The starting design is an 88-residue minibinder that lays its second and third helices against heart fatty acid-binding protein.

Target sequence: MADAFVGTWKLVDSKNFDDYMKSLGVGFATRQVASMTKPTTIIEKNGDTITIKTHSTFKNTEISFQLGVEFDEVTADDRKVKSVVTLDGGKLVHVQKWDGQETTLTRELSDGKLILTLTHGNVVSTRTYEKEA

Starting binder sequence: GEKELQNEAMAFAERLKKENEEAGRVIMRLVYLAPKQNLEDAKEVATVLRILVRKHVKSKKFKREFLRILDKYMKVVKENIKIAEALQ

Folding the sequences together gives this model.
Amino acid sequence: MADAFVGTWKLVDSKNFDDYMKSLGVGFATRQVASMTKPTTIIEKNGDTITIKTHSTFKNTEISFQLGVEFDEVTADDRKVKSVVTLDGGKLVHVQKWDGQETTLTRELSDGKLILTLTHGNVVSTRTYEKEA
Amino acid sequence: GEKELQNEAMAFAERLKKENEEAGRVIMRLVYLAPKQNLEDAKEVATVLRILVRKHVKSKKFKREFLRILDKYMKVVKENIKIAEALQ
Repeated sequence: MADAFVGTWKLVDSKNFDDYMKSLGVGFATRQVASMTKPTTIIEKNGDTITIKTHSTFKNTEISFQLGVEFDEVTADDRKVKSVVTLDGGKLVHVQKWDGQETTLTRELSDGKLILTLTHGNVVSTRTYEKEA
Repeated sequence: GEKELQNEAMAFAERLKKENEEAGRVIMRLVYLAPKQNLEDAKEVATVLRILVRKHVKSKKFKREFLRILDKYMKVVKENIKIAEALQ
């Protein structure tokens, strides 16, 4: 159930995030800031609607969606994408598609931590969050 | 000069760091890495710094102080490029 993802999560570890951002075409200054920040991710559920807010020193973003229903998203790095979020094997799988490309943001729970895996082509980044509340 | 401008920007970041450690550290890093010879990267740095200052600095006077430093930074970069082109 998606309810297990509900909570306030703080970044505590990040691996290979700069290369992931490079692969998306993110500029130098933005990559420096993003690599230094520890965002808070707030996941909420109200009925069938899931909301994911990311609060960081640089930017705040917010998306709201229903599982399996495509929606428009403007990402923190200003891509205009078509997104679908599904629940697959207990993992919350978010696929973004734009300009014939795609990237996948997979969230899973492991030992009370939220593990975000970011994949674009051959580039993989892993970001680990711990629950604050 | 360039050194004095960087010192002003670092002093600003130190003041902010006392109120918001992460924002101050991020600004200090960008000031340290700010390019002096690459206009495209300098524009991005200035843009990102402006976003950070507008988000985290509440005082209008304090905010205006840093935005003025950014304007001077862009002037320095443009002058450096003009000088480099004249030497070619």

The site joins a target helix, bearing F28, A29, Q32, V33 and M36, with a target loop bearing T57 and F58. The binder covers it with V26, L30 and L33 from helix 2 and V48, I51 and L52 from helix 3, while its E22, E44, K55 and H56 supply hydrogen bonds. Below, residues belong to the binder unless marked as the target's. All structures and outcomes here are computed rather than measured.

## Trial 1: H56→N

The H56→N variant outperforms the starting design in predicted binding and becomes the current lead. On helix 3, asparagine keeps histidine's hydrogen bond to the backbone of target T57 but gives up the packing. K55 shifts its own packing from target T57 to F58 and K59, so the smaller residue may let its neighbour settle better.

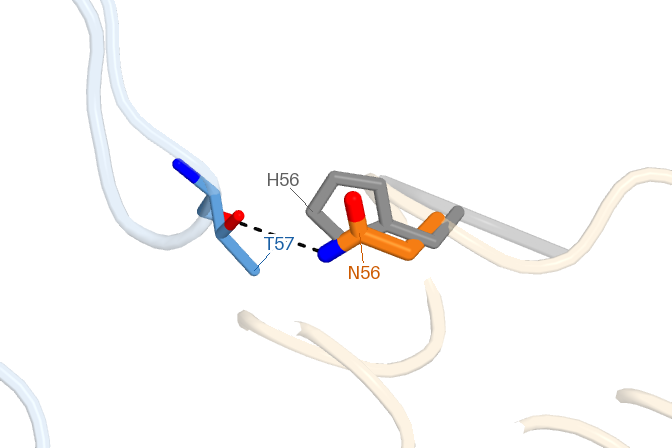
H56→N beside target T57, with the old side chain gray, the new one orange and the target blue. Dashes in these pictures mark polar contacts in a single prediction; only those that persist from model to model count as bonds in the text.

## Trial 2: A23→N and V48→F

The variant with A23→N and V48→F shows far poorer predicted binding. N23 adds a hydrogen bond to target T57. F48 reaches target T30, and E44 loses its hydrogen bonds to that residue. Crowding by the ring is plausible, but this trial cannot separate the two mutations.

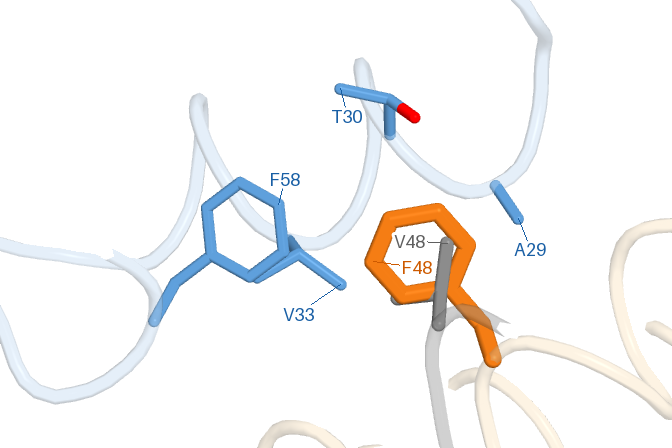
V48→F among target A29, T30, V33 and F58.

## Trial 3: L30→V

Against the current lead, L30→V keeps predicted affinity near baseline and is not retained. Leucine rests against target A29, Q32 and V33, whereas valine only grazes the last. New contacts from V48 and I51 may offset the shorter reach.

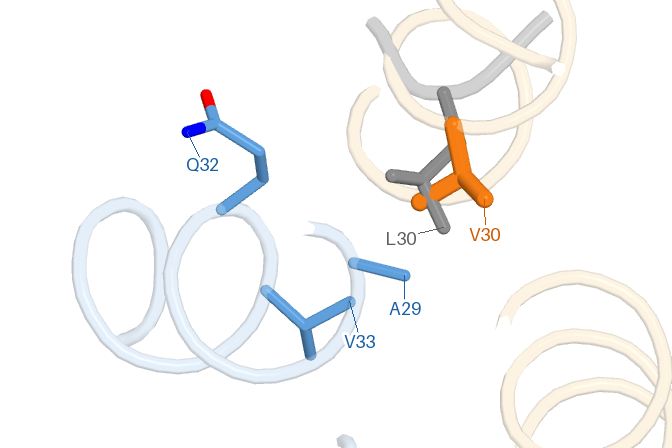
L30→V facing target A29, Q32 and V33.

## Trial 4: L30→K

In modelled binding, L30→K falls far short of the current lead. The variant cannot be placed reliably, so its contacts are unknown. A likely difficulty is burying a charge where leucine covers the nonpolar target A29 and V33.

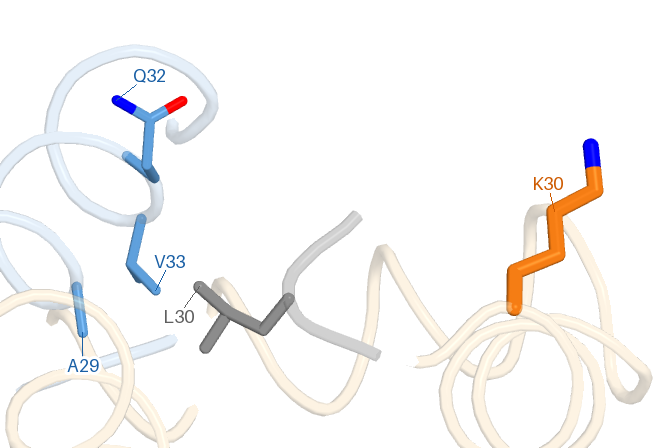
L30→K, laid onto the earlier design's pose, near target A29, Q32 and V33.

## Trial 5: A23→W

The A23→W variant is predicted to bind more poorly. Alanine on helix 2 scarcely reaches target T57; tryptophan hydrogen-bonds to it and also meets target V33, T37 and F58. However, E22 loses its bond to target T57, and L30 and V48 leave target V33. The ring seems to gain contacts at its neighbours' expense.

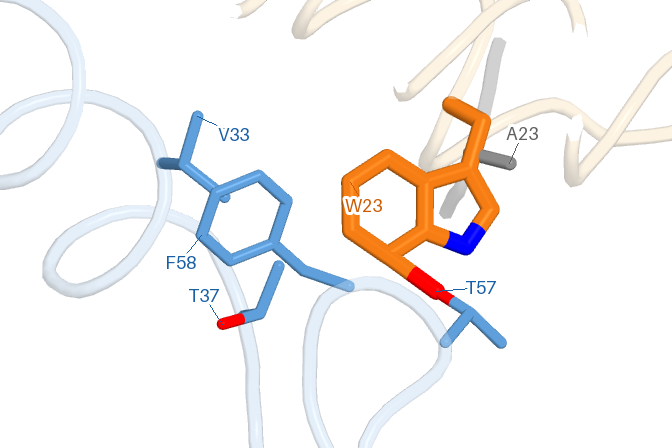
A23→W among target V33, T37, T57 and F58.

## Trial 6: E22→Y

Relative to the current lead, E22→Y sharply lowers predicted affinity. Glutamate on helix 2 hydrogen-bonds to target T57 and the backbone of target K38. Tyrosine trades both bonds for one to the backbone of target M36 and broader packing, apparently a poor substitute for a carboxylate linking two loops.

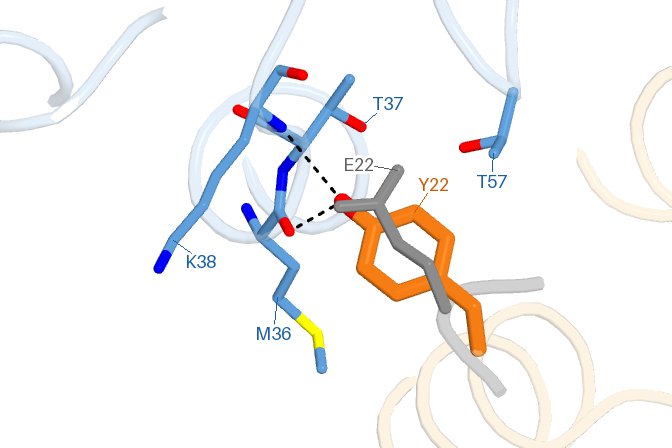
E22→Y beside target M36, T37, K38 and T57.

## Trial 7: L52→F

The L52→F variant's predicted binding parallels that of the current lead, which stays. Phenylalanine meets the same target V33, T57 and F58 as leucine. L30 and V48 lose target V33 while Q37 and D41 gain target F28, perhaps an even exchange.

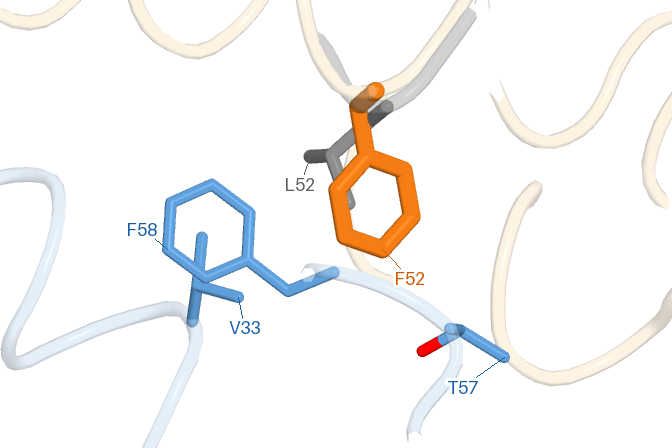
L52→F against target V33, T57 and F58.

## Trial 8: E22→S

The E22→S variant shows poorer computed binding. Serine preserves the hydrogen bond to target T57 but loses both the packing against target T37 and the bond to the target K38 backbone. Polarity alone appears insufficient without glutamate's length or charge.

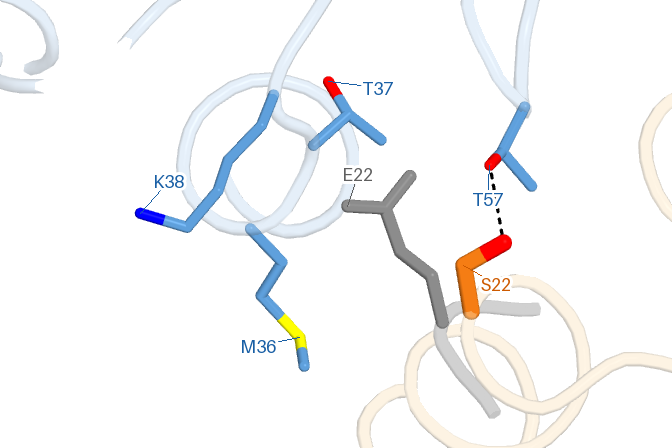
E22→S near target M36, T37, K38 and T57.

## Trial 9: L30→Y

With the current lead as the baseline, L30→Y greatly lowers modelled affinity. Tyrosine forms hydrogen bonds to the backbone of target A29 and V33 but loses leucine's packing against the latter. Together with valine and lysine, it suggests that this position suits a modest, nonpolar side chain.

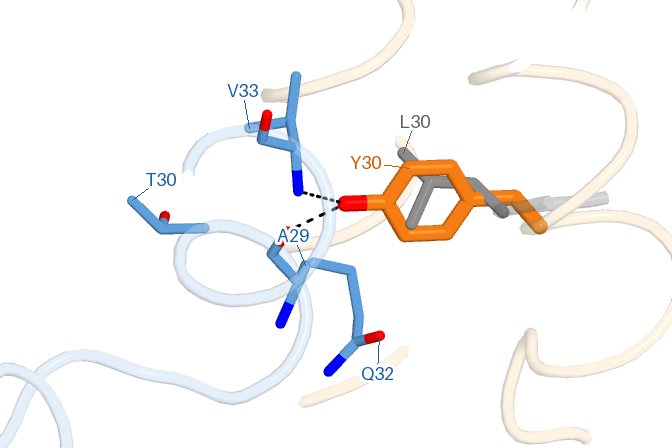
L30→Y facing target A29, T30, Q32 and V33.

## Trial 10: M28→L

The M28→L variant roughly matches the current lead in predicted binding and is not carried forward. Although the position lies on helix 2, neither side chain makes steady contact with the target, which probably explains the indifference.

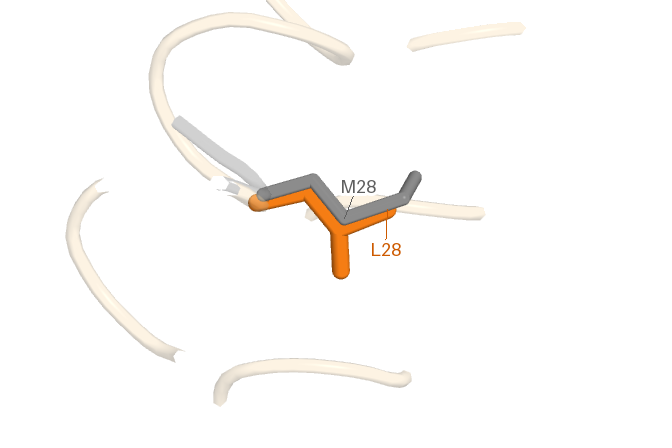
M28→L, with no target residue close enough to be drawn.

## Trial 11: V48→Y

The V48→Y variant shows much poorer predicted binding. Tyrosine retains valine's contacts with target A29, V33 and F58, and adds packing and a hydrogen bond at target T30. These contacts do not explain the loss, though both aromatic replacements here occur in much weaker predicted binders, suggesting limited room.

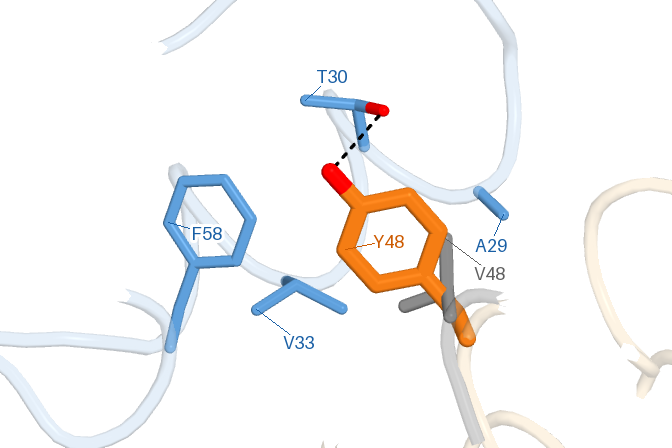
V48→Y among target A29, T30, V33 and F58.

## Trial 12: V26→I

V26→I leaves expected affinity about level with the current lead, so valine stays. The extra carbon extends the contact from target M36 to V33 and T57. Meanwhile E22 loses its hold on target T37 and K38, and L30 leaves target Q32, which may cancel the gain.

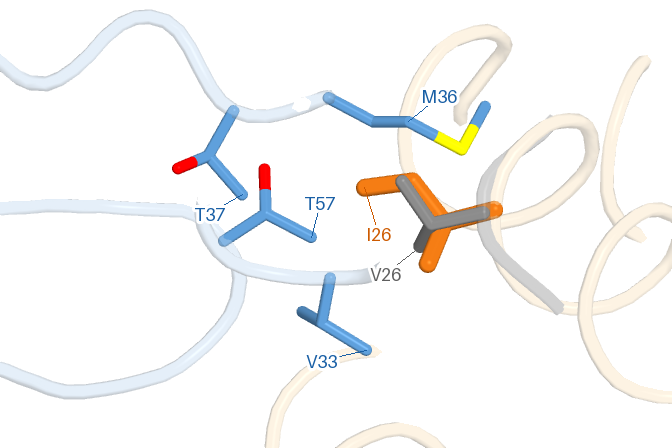
V26→I beside target V33, M36, T37 and T57.

## Trial 13: L52→T

The L52→T variant underperforms the current lead in computed binding. Shorter and more polar than leucine, threonine loses target V33 and only brushes target T57 and F58. It probably leaves the junction of the target's helix and loop underfilled.

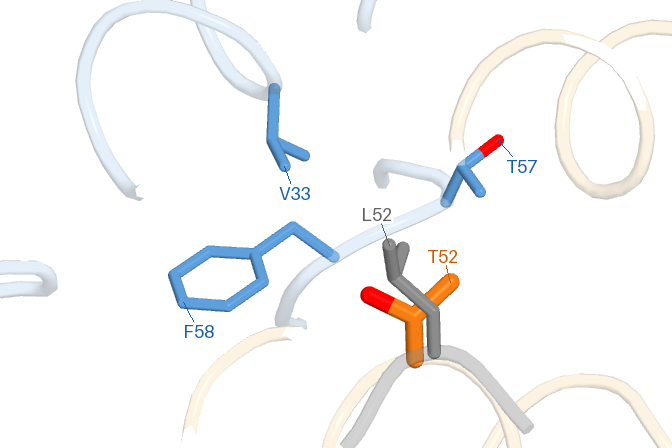
L52→T near target V33, T57 and F58.

## Trial 14: L52→W

The L52→W variant is predicted to bind far more poorly. Tryptophan keeps leucine's partners, but L30 and V48 lose target V33, and V48 also loses target F58, a contact that survives with phenylalanine. The larger ring system may prop the surfaces apart.

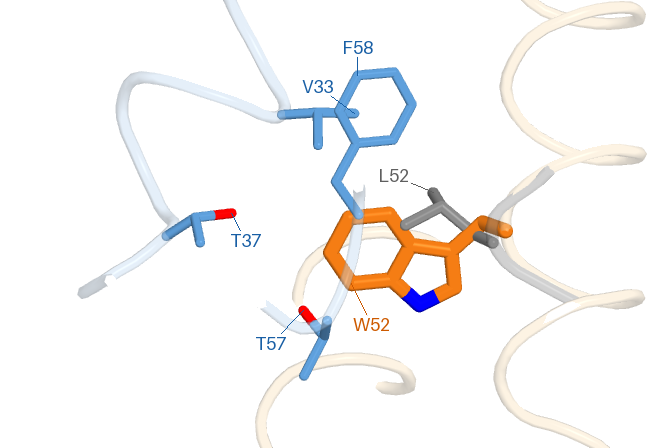
L52→W among target V33, T37, T57 and F58.

## Trial 15: A23→N and R29→N

Together, A23→N and R29→N raise predicted affinity above the current lead, and both are carried forward. N23 hydrogen-bonds to target T57, which alanine hardly reaches. Further along helix 2, N29 lies against target M36 as arginine does, but without the long, charged side chain. Neither mutation can be credited from this trial alone.

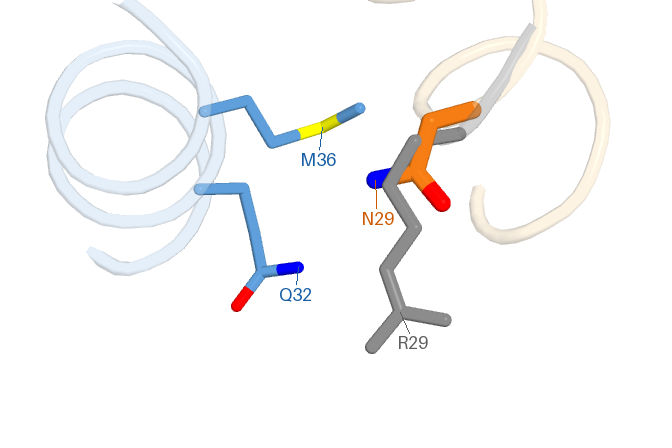
R29→N beside target Q32 and M36.

## Trial 16: V45→K

The V45→K variant trails the current lead by a wide margin in predicted binding. Valine on helix 3 sits against target F28 and A29, whereas the lysine variant yields no dependable bound arrangement. As at position 30, a long, charged side chain seems ill suited to a nonpolar patch.

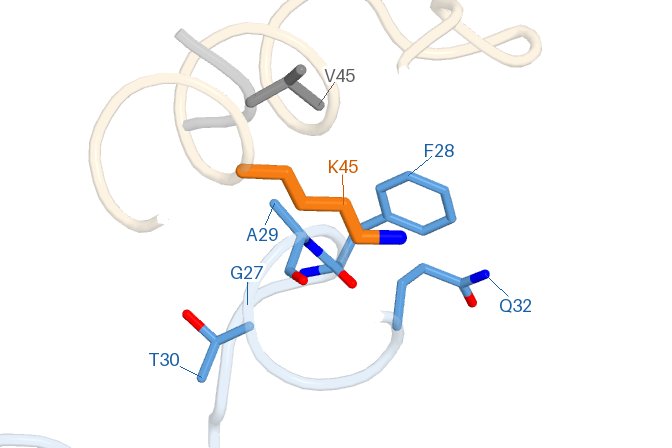
V45→K, laid onto the earlier design's pose, near target G27, F28, A29, T30 and Q32.

## Trial 17: N23→A

The N23→A variant shows better predicted binding and becomes the current lead. Restoring alanine removes a hydrogen bond to target T57, and R25 loses target M36, so the contacts offer no explanation. Asparagine's bond may not repay the cost of shedding water. Since this variant differs from the trial 1 design only by R29→N, that mutation appears responsible for the gain in trial 15.

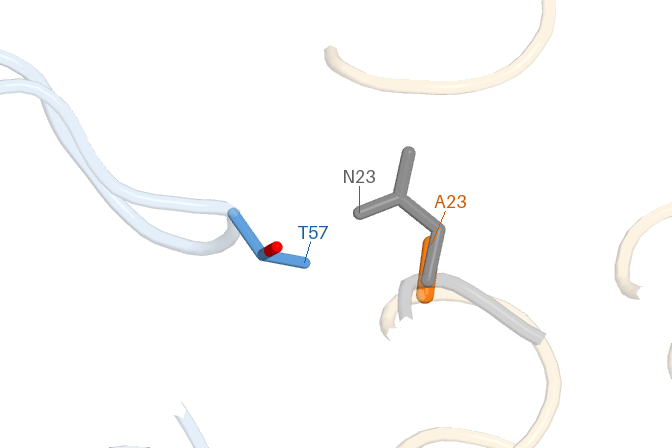
N23→A beside target T57.

## Trial 18: E44→I

Compared with the current lead, E44→I lowers predicted affinity. Glutamate hydrogen-bonds to the backbone of target F28, A29 and T30 and to that threonine's side chain. These residues begin a helix, where exposed amide groups suit a carboxylate. Isoleucine cannot make such bonds and merely skims target A29, which probably accounts for the loss.

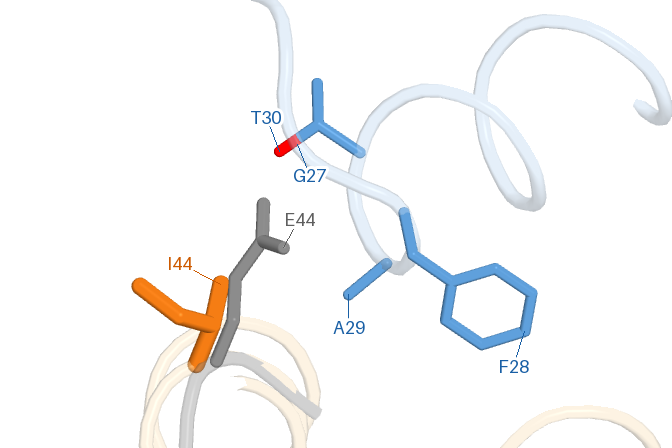
E44→I near target G27, F28, A29 and T30.

## The resulting design

The best design overall comes from trial 17 and carries H56→N and R29→N. Its predicted binding is far better than that of the start, and its interface is confidently modelled, with N29 hydrogen-bonding to target Q32.

Final binder sequence: GEKELQNEAMAFAERLKKENEEAGRVIMNLVYLAPKQNLEDAKEVATVLRILVRKNVKSKKFKREFLRILDKYMKVVKENIKIAEALQ

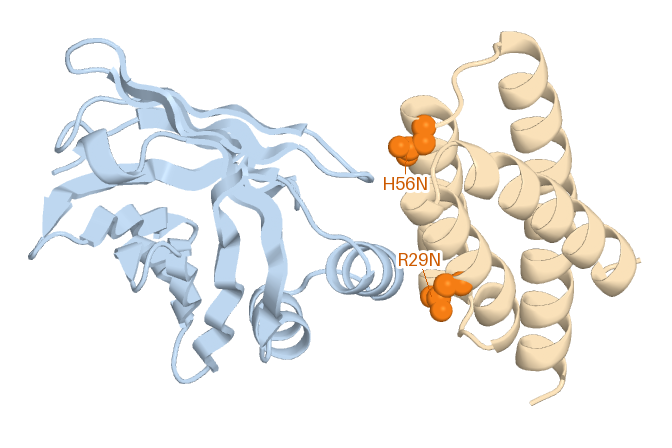
The final complex, with the target pale blue, the binder pale orange and the side chains from R29→N and H56→N as orange spheres.

## What this target wants from a binder

The predictions favor a core of moderately sized nonpolar side chains over target F28, A29, V33, M36 and F58: valine at binder positions 26, 45 and 48, and leucine at 30 and 52, flanked by the untested L33 and I51. Isoleucine at 26, valine at 30 and phenylalanine at 52 are tolerated without benefit.

Around that core, they favor glutamate at 44 to cap the target helix, glutamate at 22 to link target K38 and T57, compact asparagines at 29 and 56, and a small alanine at 23. They disfavor lysine at 30 or 45, tryptophan at 23 or 52, tyrosine at 22, 30 or 48, a short polar residue at 52, and the loss of either glutamate. On this surface, a side chain's added contacts appear to count for little when they displace those of its neighbours.